# Shaping a nanobody against ribonuclease H

The nanobody covers a patch of ribonuclease H from Buchnera aphidicola subsp. Baizongia pistaciae made of a strand, a helix and neighbouring loops. Every structure and binding outcome here is a computed prediction, with nothing measured at the bench.

Target sequence: MLKTIKIFSDGSCLGNPGPGGYSFIIQHLEYENISSSGFYLTTNNRMELMGIIVATESLKQPCCITISTDSQYVQKGILYWIKNWKTKGWKTSRKTYVKNVDLWLRLEKSLNLHQVTWKWIKSHSGNKKNEQCDHLARESAKFPTLKDFGYIL

Starting nanobody: DVQLVESGGGLVQPGGSLRLSCAASGRTVNRYSLGWFRQAPGKEREFIGAILPSGESAYYAVSEKGRFTISRDNSKNTLYLQMNSLRPEDTAVYYCAALRGGSINSNKGKWDYWGQGTLVTVSS

Predicted structure:
């Protein structure tokens, strides 16, 4: 029987591009873990992806996970873009790689062994854990300590 | 370089209250998140909660819901833990910790600096 996990995640960026951060909360039963990190130069979309990626990578065994995010960028990618991107070798009609391809590939890899359910949350809808993640991501962006090495791609 | 010293531990009766202090020093301590952990006998060190560098926002572990309040006074570089409605299960060594940047992490292995701890005993 796979462990049942809830993940809440959000990202933020000051200036976009600029200093950014992500945060996630992982819940299992009454147990809860939180993490947030700040980056010197990144984008909002990269932080929204990275929070989910790092959270899922931290799981040490296959799980049934429910991932909650209010990111329209992640939502559109998962629901509408990724299938077409894969058939076209991750390239746009202009023959260049899609933006943030490094993180999209990393996300797919991190999700592969899990049973994933997505929960698309509307911003300011009163979801308390998502609001916590948003706040922590913004605060982490104010005091960055990490470099987003993939941003210049 | 950050140094942390806890104080305020002691013996308290069940239902009582206690306030712990953590004196933080170092040139950049105002850029660190500060947090509280505890370690009961025979158990792993567990996260209680943390407060961001600004002092405006704190996060608490779900298990400590509503009984504990974390605050920091940046003019005195001091972190506080107010504990109310204490139970024997709260008996532990309480540790102050610091994490660089505006980050919070419930994983003890991610924290950069630690205090020596202060013992809290809840017993009648």
């Amino acid at each position: 029987m796979l462990k049942t996990i809830k993940i809440f995640s959000d990202g933020s960026c000051l200036g976009n591009p600029g200093p950014g951060g992500y945060s996630f909360i992982i819940q299992h039963l009454e147990y809860e873990n939180i993490s947030s990190s700040g980056f010197y130069l990144t984008t909002n979309n990269r932080m929204e992806l990275m929070g989910i990626i790092v959270a899922t990578e931290s799981l040490k065994q296959p799980c049934c996970i429910t991932i909650s995010t209010d990111s329209q960028y992640v939502q559109k990618g998962i629901l509408y873009w990724i299938k077409n991107w894969k058939t076209k070798g991750w390239k746009t009609s202009r023959k260049t790689y899609v933006k943030n391809v490094d993180l999209w590939l990393r996300l797919e890899k991190s999700l592969n062994l899990h049973q994933v359910t997505w929960k698309w949350i509307k911003s300011h809808s009163g979801n308390k854990k998502n609001e916590q993640c948003d706040h922590l991501a913004r605060e982490s962006a104010k005091f960055p300590t990490l470099k987003d090495f993939g941003y210049i791609l | 370089d950050v140094q942390l010293v806890e104080s305020g531990g002691g013996l308290v009766q069940p239902g009582g209250s206690l306030r712990l202090s953590c004196a933080a020093s170092g040139r950049t301590v105002n850029r660190y998140s500060l947090g509280w952990f505890r370690q009961a006998p025979g158990k792993e060190r567990e996260f209680i909660g943390a407060i961001l560098p600004s002092g405006e926002s704190a996060y608490y572990a779900v298990s400590e819901k509503g009984r504990f309040t974390i605050s920091r006074d940046n003019s005195k570089n001091t972190l506080y833990l107010q504990m109310n409605s204490l139970r024997p299960e709260d008996t532990a060594v309480y540790y102050c910790a610091a994490l660089r940047g505006g980050s919070i992490n419930s994983n003890k292995g991610k924290w950069d600096y630690w205090g020596q701890g202060t013992l809290v005993t809840v017993s009648s």

Residues are numbered sequentially along each chain, without an antibody numbering scheme. Of the nanobody's three binding loops, CDR3 runs along target strand residues Asn33 to Ser36, CDR2 lies against the helix around target His135 and Glu139, and CDR1 touches target Phe143. All replacements are in the nanobody, and the starting design is the first running best.

## Ala103, Ser105, Thr106 and Arg110

With alanine in place of Ser103, serine in place of Asn105, threonine in place of Ser106 and arginine in place of Lys110, predicted recognition of the target is better. Where lysine has no steady contact, Arg110 hydrogen bonds to target Ser35 and the Ser36 backbone. Thr106 keeps the bonds to the target Ile34 backbone and trades a bond to Asn33 for packing against both residues. Binder positions 102, 103 and 105 each lose a hydrogen bond, but the gains seem to outweigh this. All four replacements are carried forward.

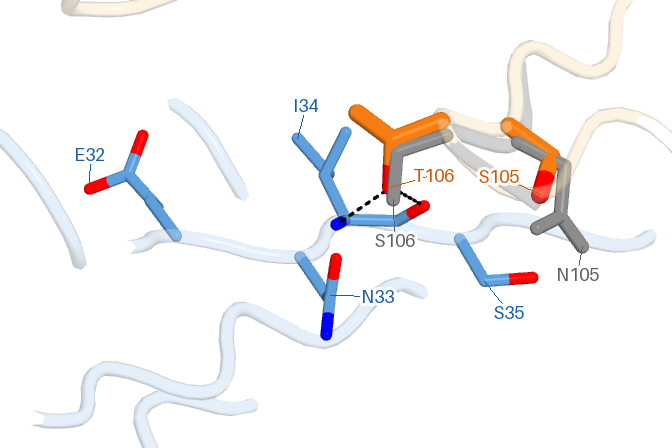
Threonine in place of Ser106 and serine in place of Asn105, with old side chains gray, new ones orange and target Glu32 to Ser35 blue. Only one of the repeated predictions is pictured each time, with dashes for its possible hydrogen bonds; the discussion ignores those that don't recur across predictions.

## Asn57, Met105 and Glu106

The candidate with asparagine in place of Ser57, methionine in place of Ser105 and glutamate in place of Thr106 is expected to bind far less tightly than the running best. No reliable complex emerges. Glu106 may be repelled by target Glu32, or the bond from Ser57 to target His135 may be missed, but neither cause is isolated.

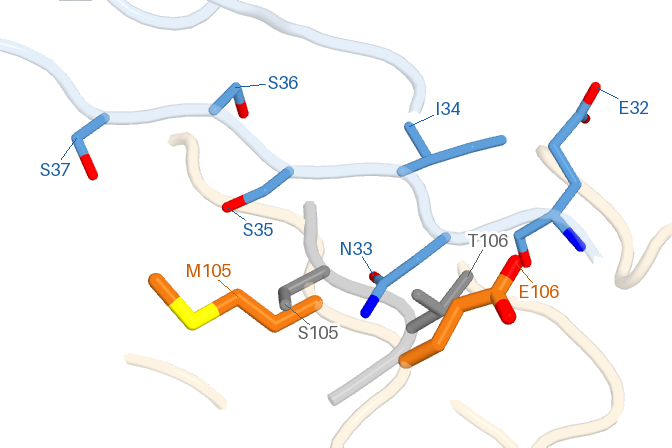
Glutamate in place of Thr106 and methionine in place of Ser105, with target Glu32 to Ser37.

## Leu110

With leucine in place of Arg110, the modelled nanobody appears to bind less tightly. Leucine only grazes target Ser35, and its hydrocarbon side chain cannot make either of arginine's hydrogen bonds. Binder Gly102 also loses its backbone bond to target Phe143, and binder Tyr59 trades strand contacts for helix contacts.

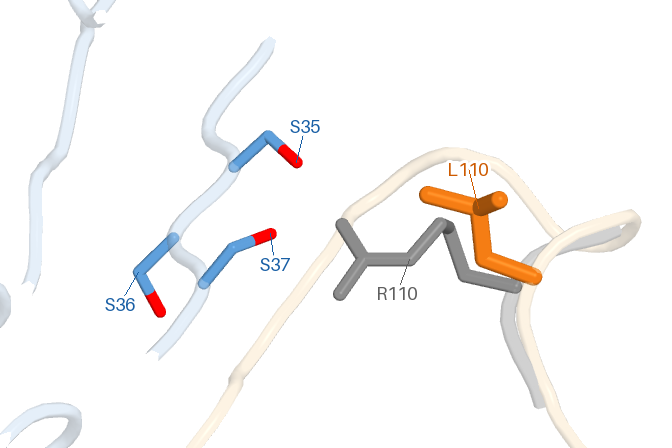
Leucine in place of Arg110, with target Ser35, Ser36 and Ser37.

## Lys110

With lysine in place of Arg110, the predicted grip on the target loosens. The positive charge remains, yet the bonds to target Ser35 and Ser36 disappear. These serines are uncharged, so arginine's advantage probably lies in the reach and multiple hydrogen bond donors of its guanidinium group.

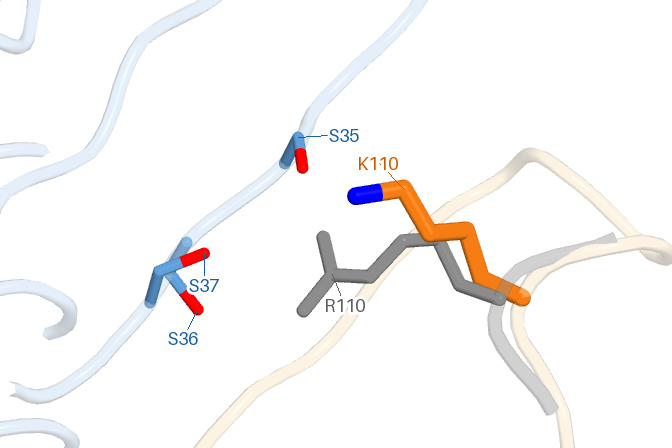
Lysine in place of Arg110, with target Ser35, Ser36 and Ser37.

## Thr52, Val57, Pro103 and Leu110

Combining threonine in place of Leu52, valine in place of Ser57, proline in place of Ala103 and leucine in place of Arg110 makes little difference to predicted binding. Thr52 adds a hydrogen bond to target Glu139, Val57 exchanges a hydrogen bond for broader helix packing, and Pro103 rests against target Ser36 and Ser37. Since Leu110 alone is harmful, the others together appear to offset it. The running best is unchanged.

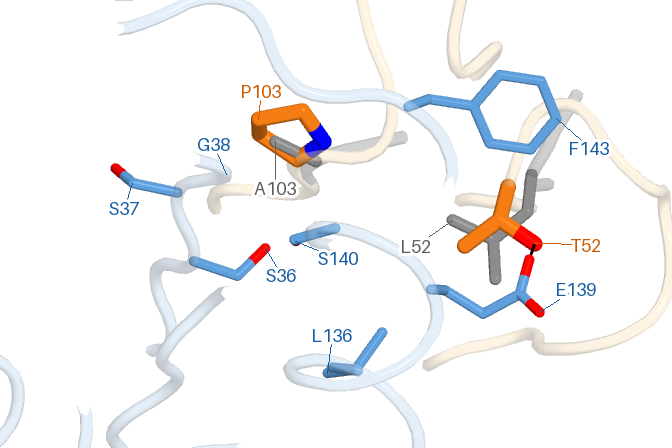
Proline in place of Ala103 and threonine in place of Leu52, with target Ser36, Ser37 and Glu139.

## Tyr100

Against the running best, tyrosine in place of Arg100 is predicted to leave the nanobody a far poorer binder. Both side chains lie against target Thr145, so the local contact does not explain the drop. The effect may be indirect: binder Leu52 and Pro53 lose their packing with target Glu139 and Phe143, and binder Tyr59 loses its bond to target Glu32.

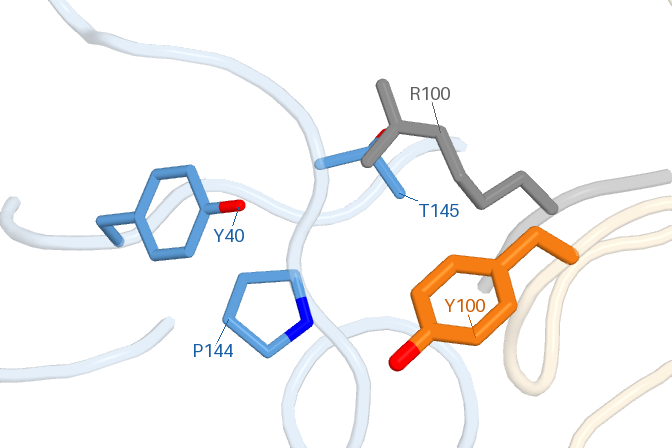
Tyrosine in place of Arg100, with target Tyr40, Pro144 and Thr145.

## Met31, Ser59 and Leu106

With methionine in place of Arg31, serine in place of Tyr59 and leucine in place of Thr106, computed recognition is much poorer. The nanobody cannot be placed with confidence. Serine is probably too short to reproduce Tyr59's contacts with target Glu32, Ile34 and Gln132, though the other replacements also alter interface residues.

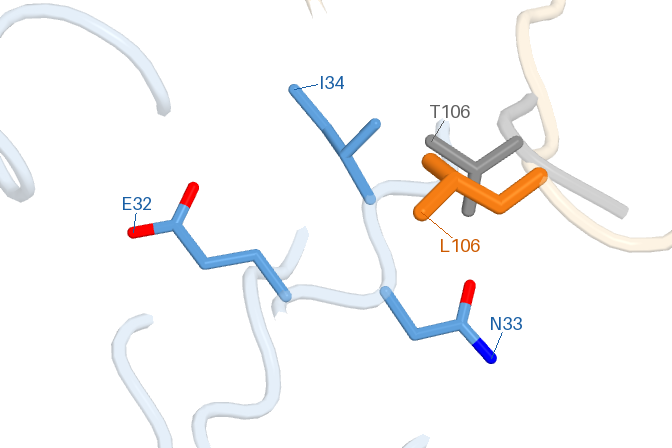
Leucine in place of Thr106, with target Glu32, Asn33 and Ile34.

## Pro103, Arg104 and Pro108

The candidate with proline in place of Ala103, arginine in place of Ile104 and proline in place of Lys108 should, by prediction, bind far less tightly. Its position on the target is uncertain. Arginine brings a charge to where isoleucine meets the nonpolar target Leu136, and two prolines may constrain CDR3, although Pro103 is tolerated in an earlier combination.

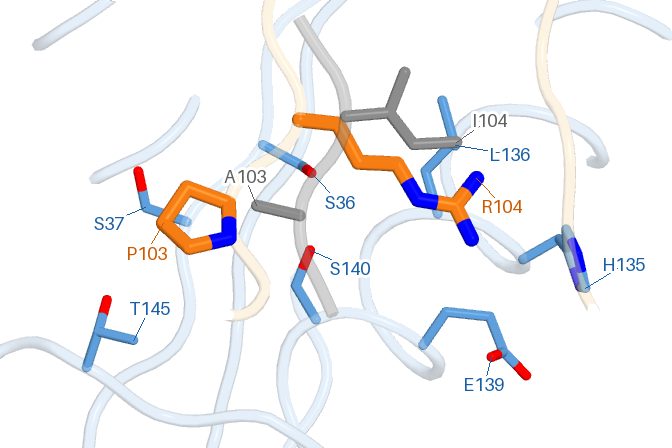
Arginine in place of Ile104 and proline in place of Ala103, with target Ser36, Ser37 and Leu136.

## Ser104, Gln106 and Asn110

With serine in place of Ile104, glutamine in place of Thr106 and asparagine in place of Arg110, the modelled nanobody appears to bind less tightly. All three positions lose their hydrogen bonds to the target strand, and Ser104 no longer reaches target Leu136. The nanobody shifts, plausibly because CDR3 is less firmly anchored.

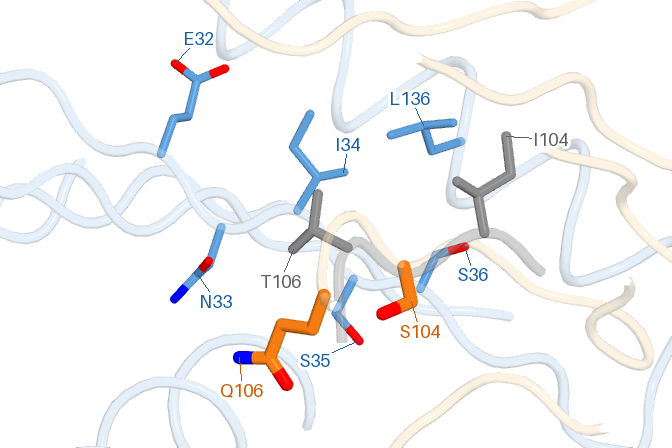
Glutamine in place of Thr106 and serine in place of Ile104, with target Glu32 to Ser36 and Leu136.

## Thr52, Ser103, Leu104 and Glu110

With threonine in place of Leu52, serine in place of Ala103, leucine in place of Ile104 and glutamate in place of Arg110, the computed grip loosens. Thr52 and Ser103 gain hydrogen bonds, and Leu104 preserves isoleucine's contacts with target Ser36 and Leu136. Glu110 makes no steady contact, which makes it the likeliest cause given the single replacements at this position.

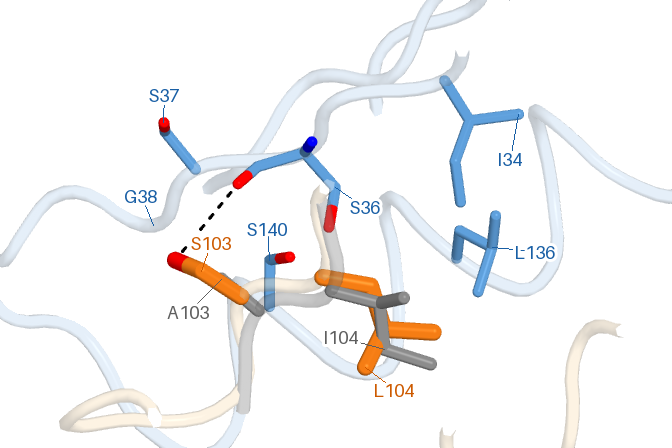
Leucine in place of Ile104 and serine in place of Ala103, with target Ile34, Ser36 and Leu136.

## His59, Gln104 and Ile105

Together, histidine in place of Tyr59, glutamine in place of Ile104 and isoleucine in place of Ser105 are expected to impair binding severely. There is no dependable structure to inspect. More polar residues at 59 and 104 may suit target Ile34 and Leu136 poorly, but their effects cannot be separated from that of the bulkier Ile105.

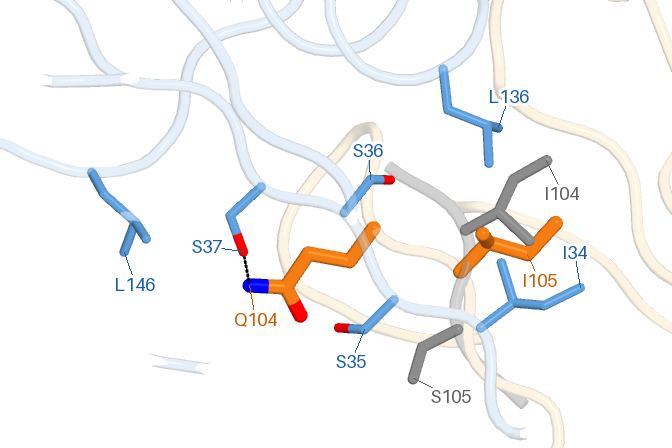
Glutamine in place of Ile104 and isoleucine in place of Ser105, with target Ile34 to Ser37 and Leu136.

## Thr52

Against the running best, threonine in place of Leu52 is predicted to give a slightly better binder. Leucine only rests against target Glu139, whereas threonine also offers the acidic residue a hydrogen bond. Binder Ser54 now bonds to Glu139 too, while Ser57 loses its bond to target His135, which may limit the gain. Thr52 is carried forward.

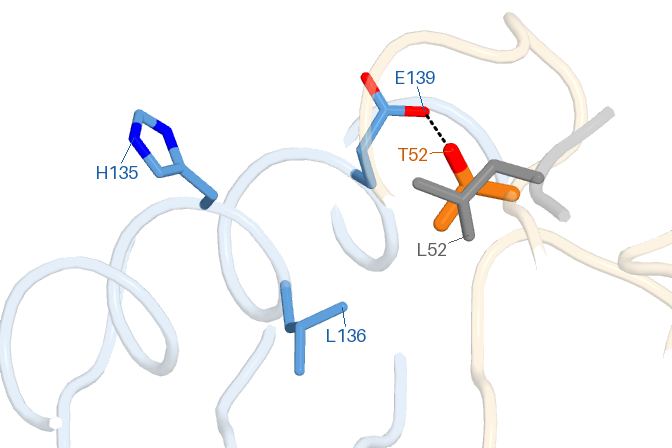
Threonine in place of Leu52, with target His135, Leu136 and Glu139.

## Thr59, Phe102 and Asn110

With threonine in place of Tyr59, phenylalanine in place of Gly102 and asparagine in place of Arg110, predicted recognition is far poorer. Phe102 packs widely against target Ser36, Glu139, Ser140 and Phe143, but the nanobody moves, and its Arg31 and Pro53 leave Phe143. The bonds from Tyr59 to target Glu32 and from Arg110 to target Ser35 and Ser36 also go. The new contacts seem poor compensation for those lost.

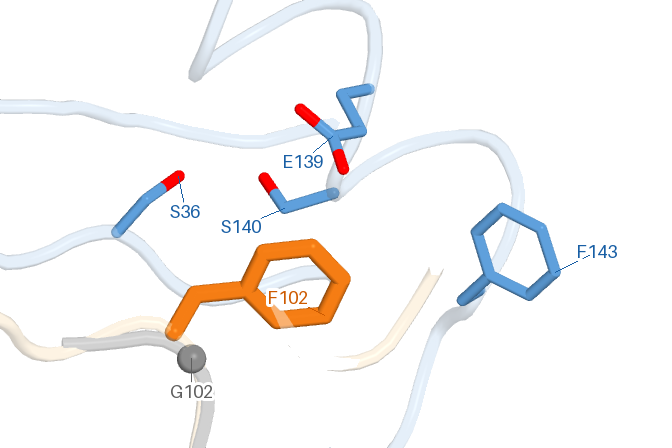
Phenylalanine in place of Gly102, with the old binder laid onto the new pose beside target Ser36, Glu139, Ser140 and Phe143.

## Lys56

With lysine in place of Glu56, the predicted grip neither tightens nor loosens. Glutamate forms a salt bridge with target Lys142 but also sits near the like charge of target Glu139. Lysine has no steady contact, so the lost attraction and relieved repulsion may cancel. The running best stands.

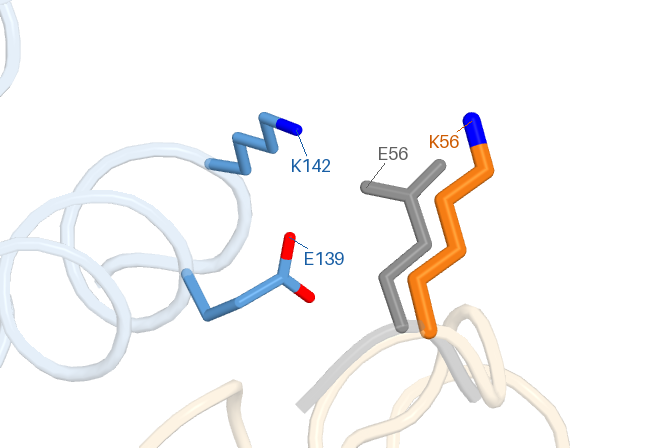
Lysine in place of Glu56, with target Glu139 and Lys142.

## Val57, Pro100, Asn105 and Lys110

The candidate with valine in place of Ser57, proline in place of Arg100, asparagine in place of Ser105 and lysine in place of Arg110 is expected to bind about as well as the running best. Val57 fits against the target helix and Asn105 bonds to target Ser35. These gains may balance the loss of Arg110's bonds and Pro100's fainter contact with target Thr145. The candidate is not kept.

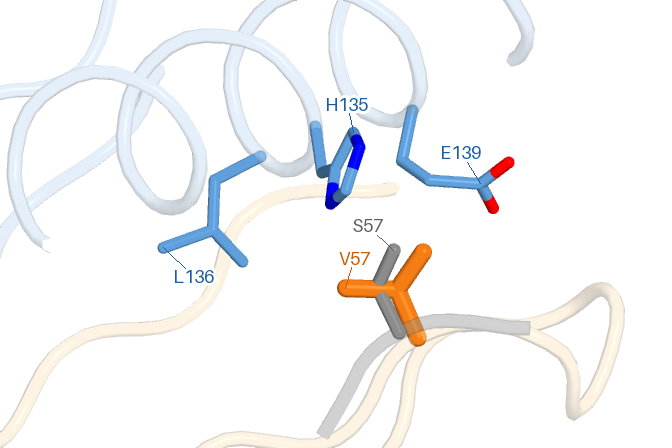
Valine in place of Ser57, with target His135, Leu136 and Glu139.

## Gly28, Lys56 and Val57

With glycine in place of Thr28, lysine in place of Glu56 and valine in place of Ser57, the modelled nanobody appears to bind slightly more tightly. Valine packs against target His135 and Glu139, which serine only brushes, and binder Ser105 gains a bond to target Ser35. Position 28 has no steady contact and Lys56 alone is neutral, so Val57 is a plausible contributor, though it is not tested alone. All three are carried forward.

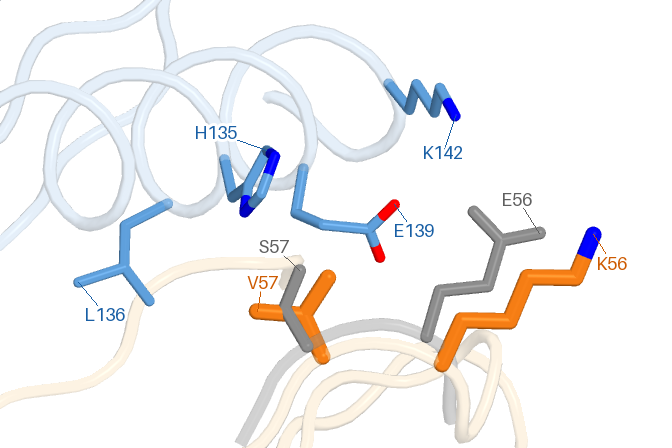
Valine in place of Ser57 and lysine in place of Glu56, with target His135, Glu139 and Lys142.

## Thr104, Met105 and His106

Threonine in place of Ile104, methionine in place of Ser105 and histidine in place of Thr106 together make little difference to computed binding. The old hydrogen bonds from these positions vanish. Instead, Met105 lies against target Asn33 and Ile34, while His106 reaches target Tyr31 and bonds to the Glu32 backbone. This different hold on the strand may compensate, but the running best stays.

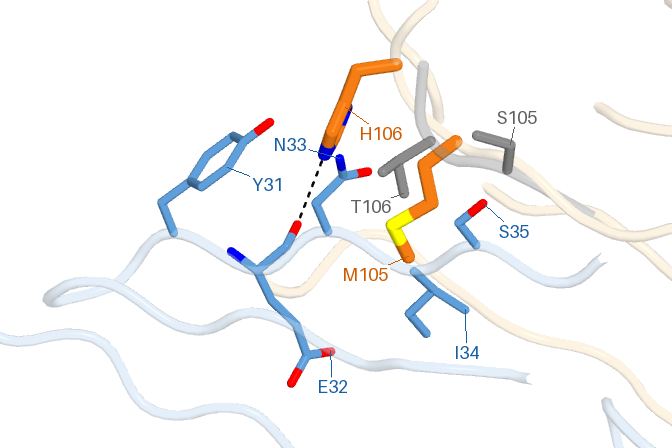
Histidine in place of Thr106 and methionine in place of Ser105, with target Tyr31 to Ser35.

## Leu106

Against the running best, leucine in place of Thr106 is predicted to give a poorer binder. Backbone pairing with target Ile34 survives, but the hydroxyl's bonds to target Asn33 and the Ile34 backbone are lost, as are the bonds from neighbouring binder Ser105. Nonpolar packing alone seems insufficient here, and Thr106 stays.

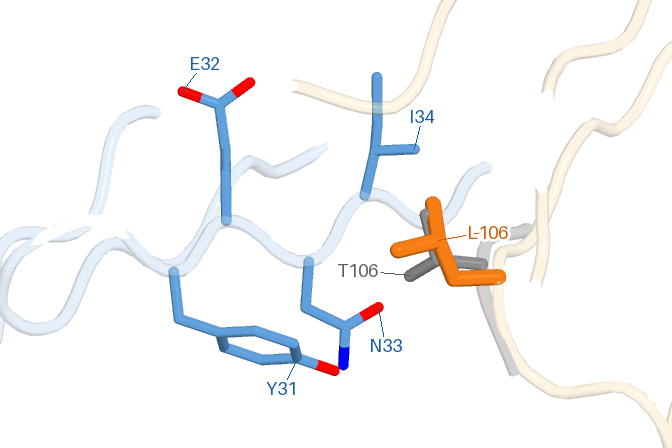
Leucine in place of Thr106, with target Tyr31 to Ile34.

## The overall best design

The overall best carries Gly28, Thr52, Lys56, Val57, Ala103, Ser105, Thr106 and Arg110. It is predicted to bind far better than the start, with a confidently modelled interface.

Final nanobody: DVQLVESGGGLVQPGGSLRLSCAASGRGVNRYSLGWFRQAPGKEREFIGAITPSGKVAYYAVSEKGRFTISRDNSKNTLYLQMNSLRPEDTAVYYCAALRGGAISTNKGRWDYWGQGTLVTVSS

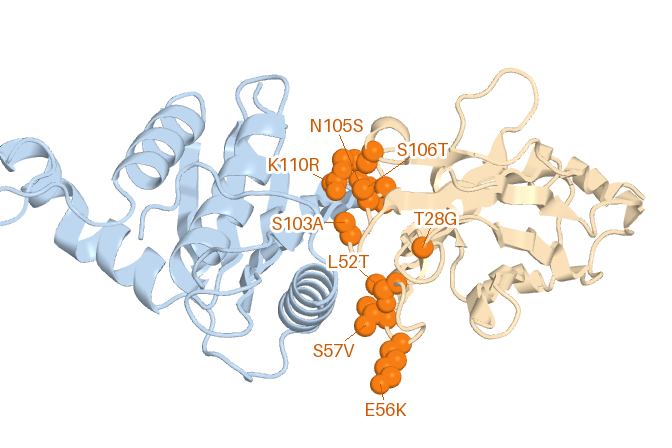
The whole final complex, with the target pale blue, the binder pale orange and side chains that differ from the start as orange spheres.

## What this target wants from a binder

Along the target strand, the predictions favor backbone pairing through binder positions 104 and 106, supported by side chains that hydrogen bond. Arginine at 110 outperforms lysine and leucine, and threonine at 106 outperforms leucine. Isoleucine at 104 suits target Ile34 and Leu136, although threonine is tolerated when binder positions 105 and 106 change with it.

At the helix, they modestly favor threonine at binder position 52 to bond with target Glu139 and, less certainly, valine at 57 for packing. Either charge is tolerated at 56.

They also favor keeping binder Tyr59, which spans strand and helix, and Gly102, which pairs with the target Phe143 backbone, though this evidence comes only from combined replacements. They weigh against tyrosine at 100, against the combinations with arginine, glutamine or serine at 104 or glutamate at 106, and against giving up hydrogen bonds to the strand without gaining other contacts in return.